User: The target is a putative toxin-antitoxin system toxin component, PIN family, from the Microgenomates group.

Target sequence: MIKVFLDANVLFSAANSPTGGSAYVVELARAGKLRLFSSRLAVKEAERNLREKSTEAALLRFYDLLDEVTIELFDTNRARAKKSWEYLVGAKDAPILAAAIVSKAQFLITLDKKHFLNPQVLGIDLPIKILRPGGFIENYL

Starting binder: MKKALKKFIRSVFRYIEIYFFFKSDDDDDLFFFDDDDDDEDNREKRIEHFIQRAQFLLLLLEQKYERYLFAVRIEQQ

Predicted complex (target, then binder):
């Protein structure tokens, strides 16, 4: 079964835009078609961003998502993650990349153009493929 | 019938888990009297987040209870 690690902005987008690509990936997991992974850090960041930047309806959808869909959580040491990955994705996103690699997911789904979806990161041979929800849906389903 | 009740009970326990999952990251001992934080503005914001989260989880639980009651009523018995 395909294993997919979700960045915080994908968790946010799934709740904020229920008809979008991020939400579609979550719905595939609800249907038992793939396994969702993330980290405690990503889940908590998504909840905070929904509370601060989105609607009550979106936040309610997020809590319902956490009830209805299984998301397996992986965490890493922050200092070690920064040592390994800060040069590539920055200090803030190094823990996410490290957790995704440790999880053994085949894909890290993100919307972050600055730190993940750039030529340097996409050109490196990593043990995980990094792409947008739309790219994942189009090329691997 | 038993499936609908089990699903509802599972959601009750799941929302309790969700509540404490997020509480643990917000300097989460606001419910304990020994909180000695003198920063009134930060304490008030944390309390507001706890209350808001509890209200939302209760609202969702009410919605799932209504679905449970509806499932019971459309049964042919």
């Amino acid at each position: 079964m395909i294993k997919v690690f979700l960045d915080a902005n994908v968790l946010f987008s799934a709740a904020n835009s229920p008809t979008g690509g991020s939400a579609y990936v979550v719905e595939l997991a609800r249907a038992g078609k793939l396994r969702l992974f993330s980290s405690r850090l990503a889940v908590k960041e998504a909840e905070r961003n929904l509370r601060e930047k989105s609607t009550e309806a979106a936040l309610l959808r997020f809590y319902d998502l956490l009830d209805e869909v299984t998301i397996e959580l992986f965490d890493t040491n922050r200092a070690r993650a920064k040592k390994s990955w800060e040069y590539l994705v920055g200090a803030k996103d190094a823990p996410i990349l490290a957790a995704a690699i440790v999880s053994k997911a085949q894909f890290l789904i993100t919307l972050d153009k600055k730190h993940f979806l750039n030529p340097q990161v996409l050109g490196i041979d990593l043990p995980i493929k990094i792409l947008r929800p739309g790219g994942f849906i189009e090329n691997y389903l | 019938m038993k499936k609908a009740l089990k699903k509802f009970i599972r959601s009750v326990f799941r929302y309790i888990e969700i509540y404490f999952f997020f509480k643990s990251d917000d300097d989460d001992d606001l419910f304990f009297f020994d909180d000695d934080d003198d920063d009134e503005d930060n304490r008030e914001k944390r309390i507001e987040h706890f209350i808001q989260r509890a209200q939302f989880l209760l609202l969702l639980l009410e919605q799932k209870y209504e679905r449970y009651l509806f499932a019971v009523r459309i049964e042919q018995q």

Model: All structures and binding effects here are computed predictions, not measurements.

User: Binder Arg10 forms a salt bridge and backbone hydrogen bond with target Asp67, while binder Phe56 rests against target Glu56, Leu59, Leu60 and Tyr63. Is Arg10Lys/Phe56Leu bad news for binding?

Model: No, predicted binding is similar, so the starting design remains the incumbent, the best so far. Lys10 makes no lasting contact, while Leu56 keeps all those partners but Glu56. A smaller hydrophobic residue apparently suffices.

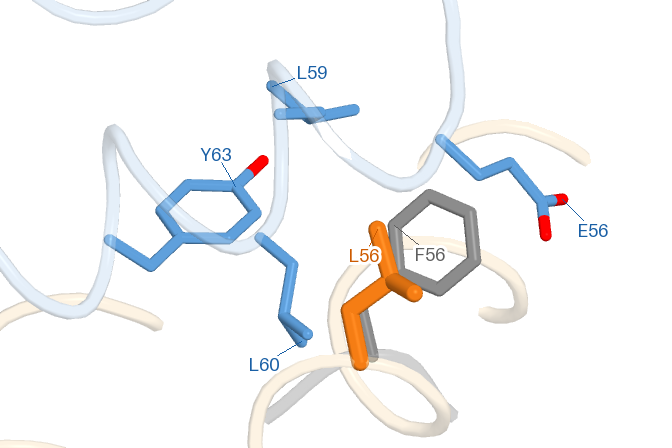
Phe56Leu beside target Glu56, Leu59, Leu60 and Tyr63, with the old side chain gray, the new orange and the target blue. Dashes in these pictures mark polar contacts in a single prediction; the text goes by what most predictions agree on, which may be fewer bonds.

User: Binder Phe22 contacts target Val43, Lys44, Glu47, Tyr63 and Leu66. Binder Arg53 pairs with target Glu47, touches Tyr63 and lies near Arg51. Could Phe22Gln/Arg53Glu tighten the hold?

Model: No, the predicted hold is far looser, with no reliable binding arrangement. Losing a well-surrounded ring and putting negative charge beside Glu47 could each contribute.

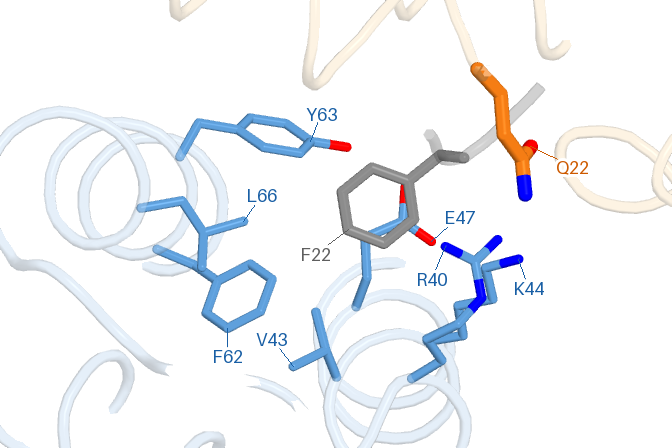
Phe22Gln overlaid on the incumbent's pose, near target Val43, Lys44, Glu47, Tyr63 and Leu66.

User: Binder Tyr15 touches and hydrogen-bonds to target Asp67. True or false: Tyr15Leu changes binding very little.

Model: False; predicted binding improves, making this the incumbent. Leu15 touches Asp67 without the hydrogen bond, and binder Lys64 now also presses against Asp67. Perhaps less bulk lets neighbors settle around it.

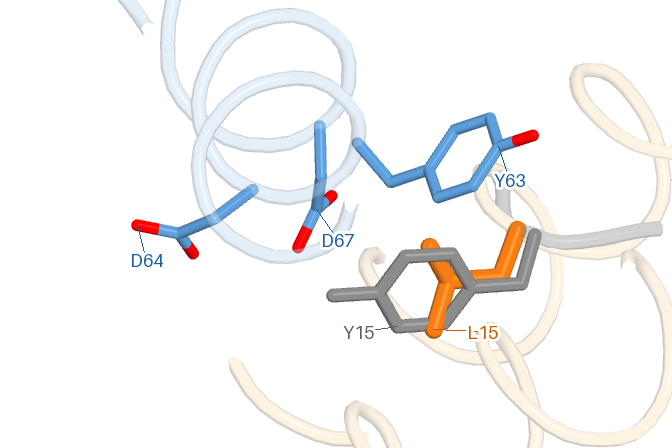
Tyr15Leu near target Tyr63, Asp64 and Asp67.

User: Binder Phe21 lies against target Arg40, Val43, Lys44 and Leu73. Is Phe21Gln bad news?

Model: Yes, predicted binding weakens. Gln21 only grazes Arg40, and binder Phe22 loses target Tyr63. New salt bridges from binder Asp26 and Asp29 to target Lys44 seemingly cannot replace the ring's hydrophobic cover.

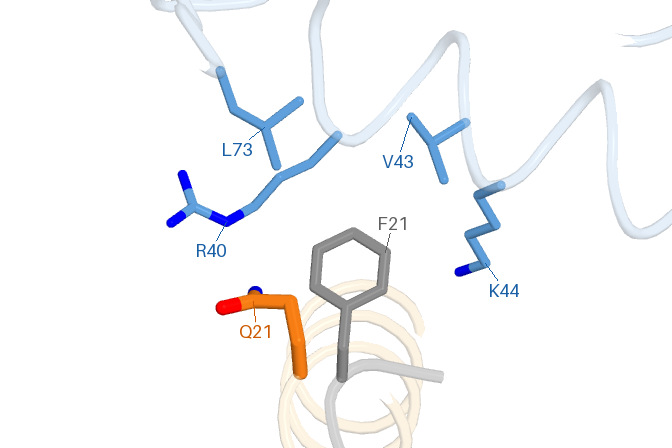
Phe21Gln beside target Arg40, Val43, Lys44 and Leu73.

User: Binder Lys7 pairs with target Glu68, and Phe56 still rests against the target's Leu59 and Leu60 patch. Could Lys7Leu/Phe56Ser strengthen the grip?

Model: No, the modelled grip is similar, and the incumbent stays. Leu7 has no stable partner and Ser56 touches only target Tyr63, suggesting that neither the salt bridge nor the ring is essential.

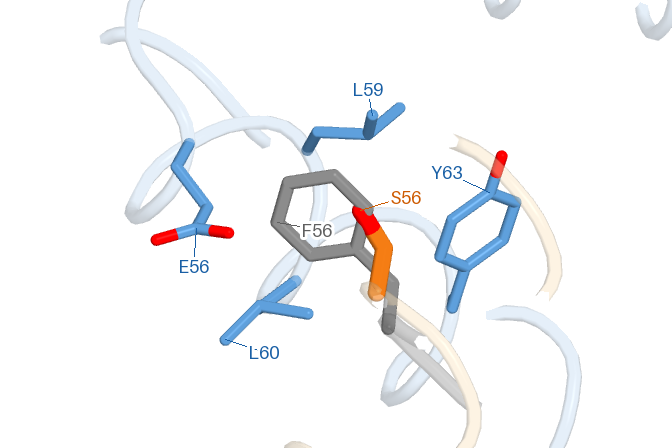
Phe56Ser beside target Glu56, Leu59, Leu60 and Tyr63.

User: Binder Asp29, in the first helix, has no lasting target contact. True or false: Asp29Leu makes little difference.

Model: True in the predictions, so it is not kept. Leu29 finds no partner either, which probably explains why.

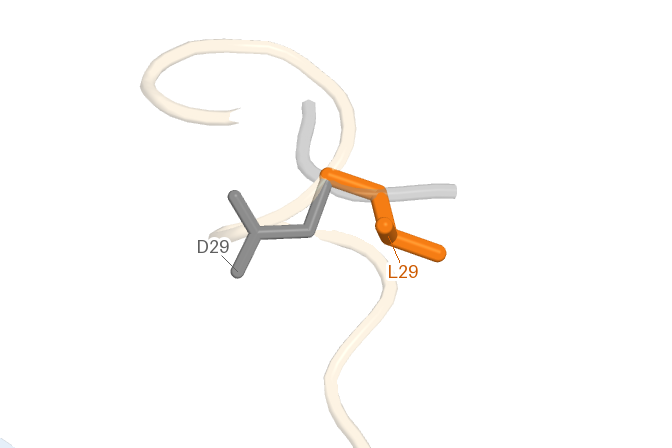
Asp29Leu, with no target residue close enough to draw.

User: Binder Arg53 pairs with target Glu47, and binder Lys64 with target Asp64, Asp67 and Glu68. Does Arg53Met/Lys64Tyr spell trouble?

Model: Yes, computed binding is worse. Met53 touches only target Tyr63, Tyr64 hydrogen-bonds to Asp64 and Asp67, and binder Arg10 lets go of Asp67. Lost charge pairing is the likely cause, though either mutation could be responsible.

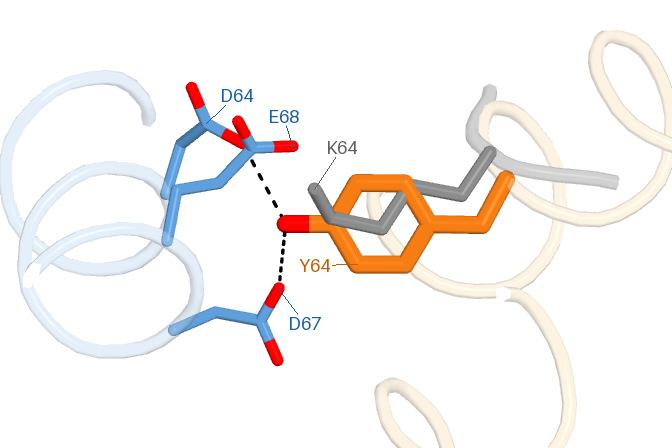
Lys64Tyr beside target Asp64, Asp67 and Glu68.

User: Binder Arg10 still bonds to the side chain and backbone of target Asp67. Could Arg10Lys alone tighten the hold?

Model: No, the expected hold is similar, and the incumbent stands. Lys10 keeps neither bond, so these appear dispensable, perhaps because several other binder residues engage Asp67.

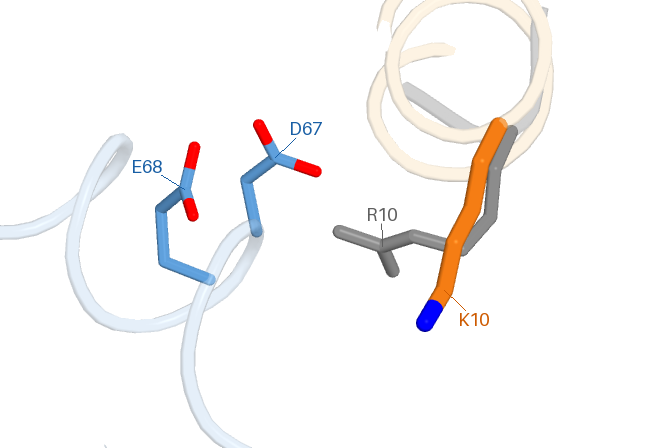
Arg10Lys near target Asp67 and Glu68.

User: Binder Lys64 bridges target Asp64, Asp67 and Glu68. True or false: Lys64Asn hardly affects binding.

Model: False; predicted binding deteriorates sharply. Asn64 offers only a hydrogen bond to Asp67, and binder Arg10 disengages too. This acidic cluster apparently needs a long, positively charged partner.

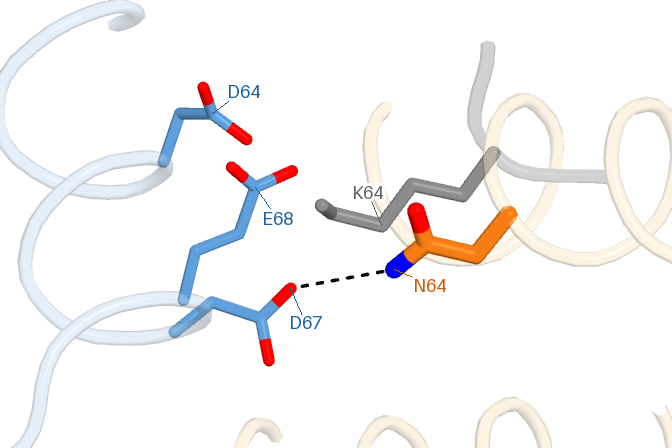
Lys64Asn beside target Asp64, Asp67 and Glu68.

User: Binder Phe21 covers the target's Val43 and Leu73 patch, and binder Leu60 meets target Leu60, Tyr63 and Asp64. Is Phe21Gln/Leu60Met bad news?

Model: Yes, predicted binding is far worse, with no dependable pose. Phe21Gln alone costs less, so flexible methionine may add to the damage, although its effect by itself is unknown.

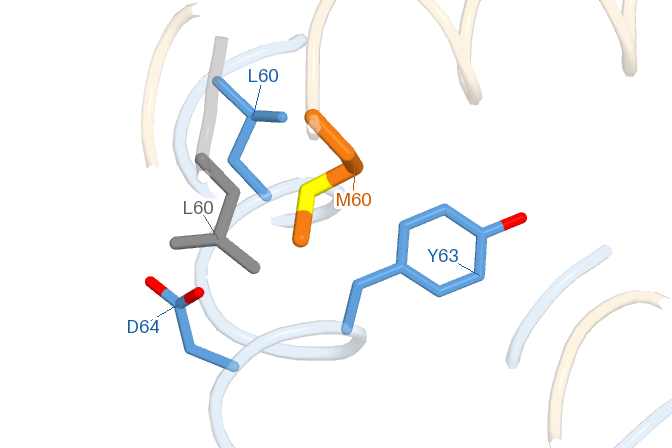
Leu60Met beside target Leu60, Tyr63 and Asp64.

User: Binder Asp25 has no stable contact, while Phe56 touches target Glu56, Leu59, Leu60 and Tyr63. Could Asp25Met/Phe56Leu give a firmer hold?

Model: Yes, the predicted hold is firmer, and this becomes the incumbent. Leu56 keeps those partners, and Met25 settles against target Arg40, Leu41 and Lys44. Binder Phe21 leaves Lys44, which now pairs with binder Asp26 and Asp29, and binder Gln52 hydrogen-bonds to target Glu56. Methionine's added nonpolar contact plausibly helps, but neither mutation is isolated.

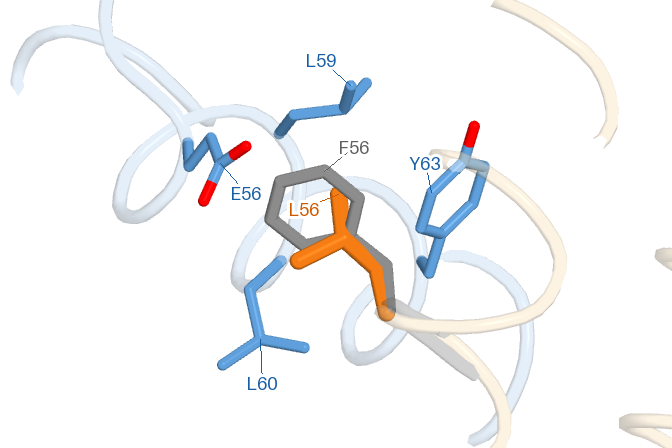
Phe56Leu beside target Glu56, Leu59, Leu60 and Tyr63.

User: Binder Gln77, at the chain's end, makes no lasting contact. True or false: Gln77Glu changes little.

Model: True; computed binding is similar, and the incumbent remains. Glu77 also lacks a partner, so its charge probably goes unfelt.

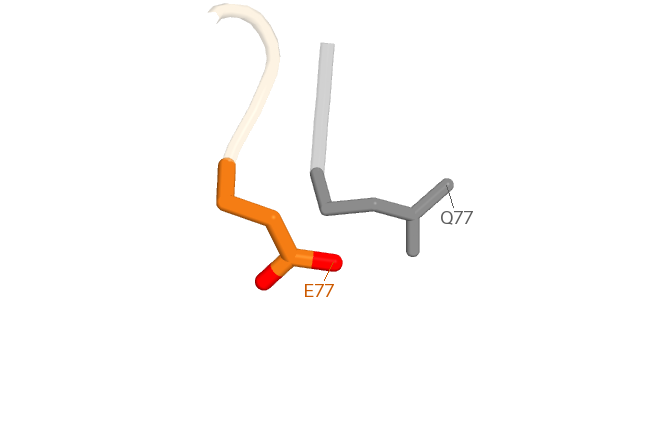
Gln77Glu, with no target residue near enough to show.

User: Binder Arg53 pairs with target Glu47 near Arg51, and binder Leu56 lies against target Glu56, Leu59, Leu60 and Tyr63. Is Arg53Tyr/Leu56Glu bad for binding?

Model: Yes, predicted binding falls steeply. Tyr53 touches target Arg51 but loses Glu47. The binder's Glu56 pairs with Arg51, yet abandons the hydrophobic patch and approaches the target's Glu56. Binder His49 also loses Arg51, and Leu15 loses target Asp67. Lost packing, lost pairing and repulsion may all contribute.

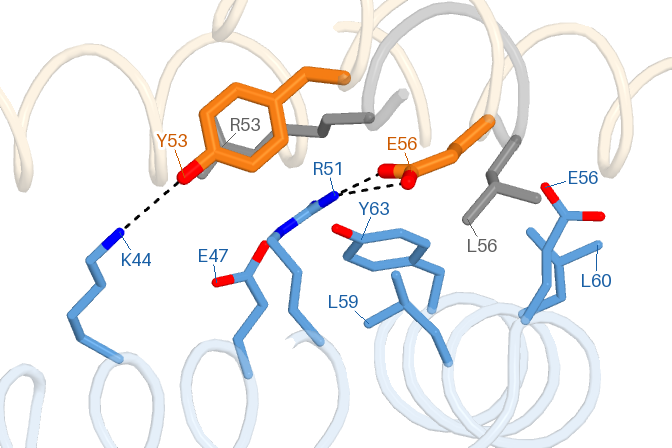
Arg53Tyr/Leu56Glu near target Glu47, Arg51, Glu56, Leu59, Leu60 and Tyr63.

User: Binder Ser11 hydrogen-bonds to target Asp67. Could Ser11Thr tighten the grip?

Model: No, the modelled grip is similar, so serine stays. Thr11 only brushes Asp67, and binder Arg10 and Lys64 lose some contact with it. Their remaining salt bridges may be enough.

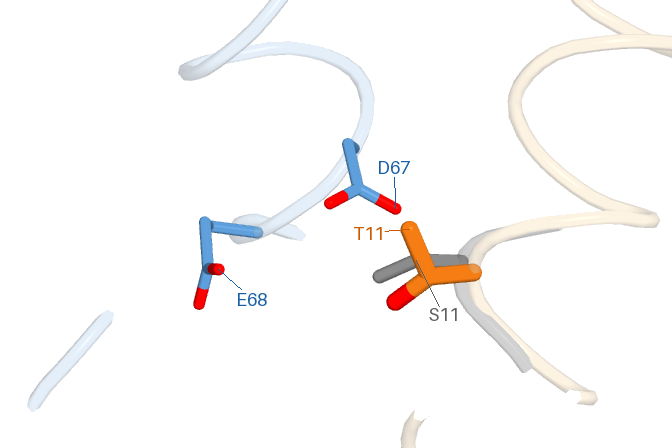
Ser11Thr near target Asp67 and Glu68.

User: Binder Asp29 now pairs with target Lys44, and Lys64 still bridges target Asp64, Asp67 and Glu68. True or false: Asp29Ser/Lys64Pro has little effect.

Model: False; predicted binding is far weaker, with no trustworthy pose. Proline removes the positive charge and may kink the binder's second helix, though the loss of Asp29 could also matter.

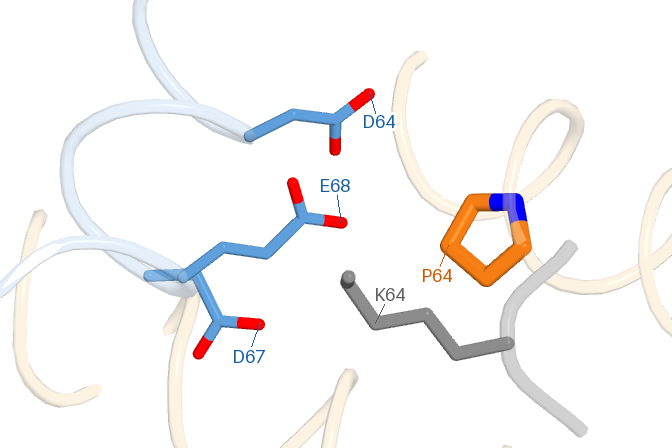
Lys64Pro beside target Asp64, Asp67 and Glu68.

User: Binder Phe32, in the first helix, has no consistent contact. Is Phe32Glu bad news?

Model: No, it is predicted to be neither good nor bad, and is not kept. Glu32 only skims target Arg78, probably too lightly to matter.

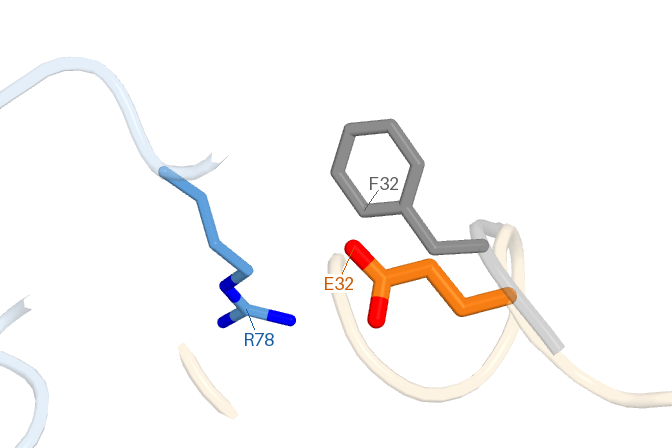
Phe32Glu near target Arg78.

User: Which design is best overall, and what does this target want?

Model: The best carries Tyr15Leu/Asp25Met/Phe56Leu. It has a confidently modelled interface and is predicted to bind far better than the start.

Final binder: MKKALKKFIRSVFRLIEIYFFFKSMDDDDLFFFDDDDDDEDNREKRIEHFIQRAQLLLLLLEQKYERYLFAVRIEQQ

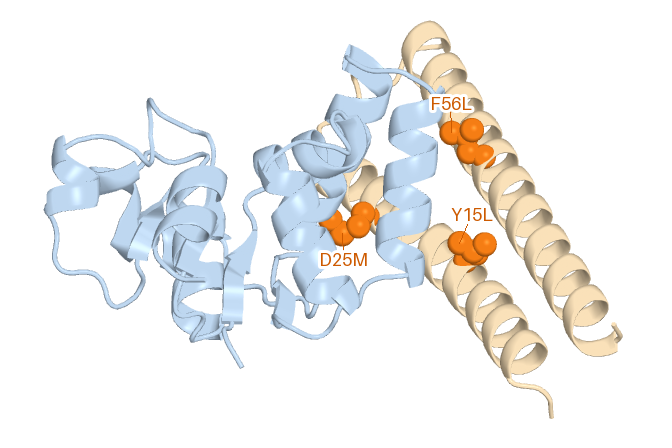
The final complex, with the target pale blue, the binder pale orange and side chains that differ from the start as orange spheres.

Model: The predictions favor hydrophobic cover flanked by matched charges. The clearest evidence supports binder Lys64 against target Asp64, Asp67 and Glu68, binder Phe21 over target Arg40, Val43 and Leu73, and leucine rather than tyrosine at binder position 15.

Paired mutations suggest keeping binder Phe22 and Leu60 around target Tyr63, binder Arg53 opposite target Glu47, and binder Met25 against target Arg40, Leu41 and Lys44. Binder position 56 suits leucine and tolerates phenylalanine or serine, while positions 7, 10, 11, 32 and 77 accept the changes tried.

The predictions argue against removing the positive charge at binder position 64 or making position 21 polar. Less certainly, they disfavor a polar residue at 22, losing arginine at 53, an acid at 56 and proline within the second helix.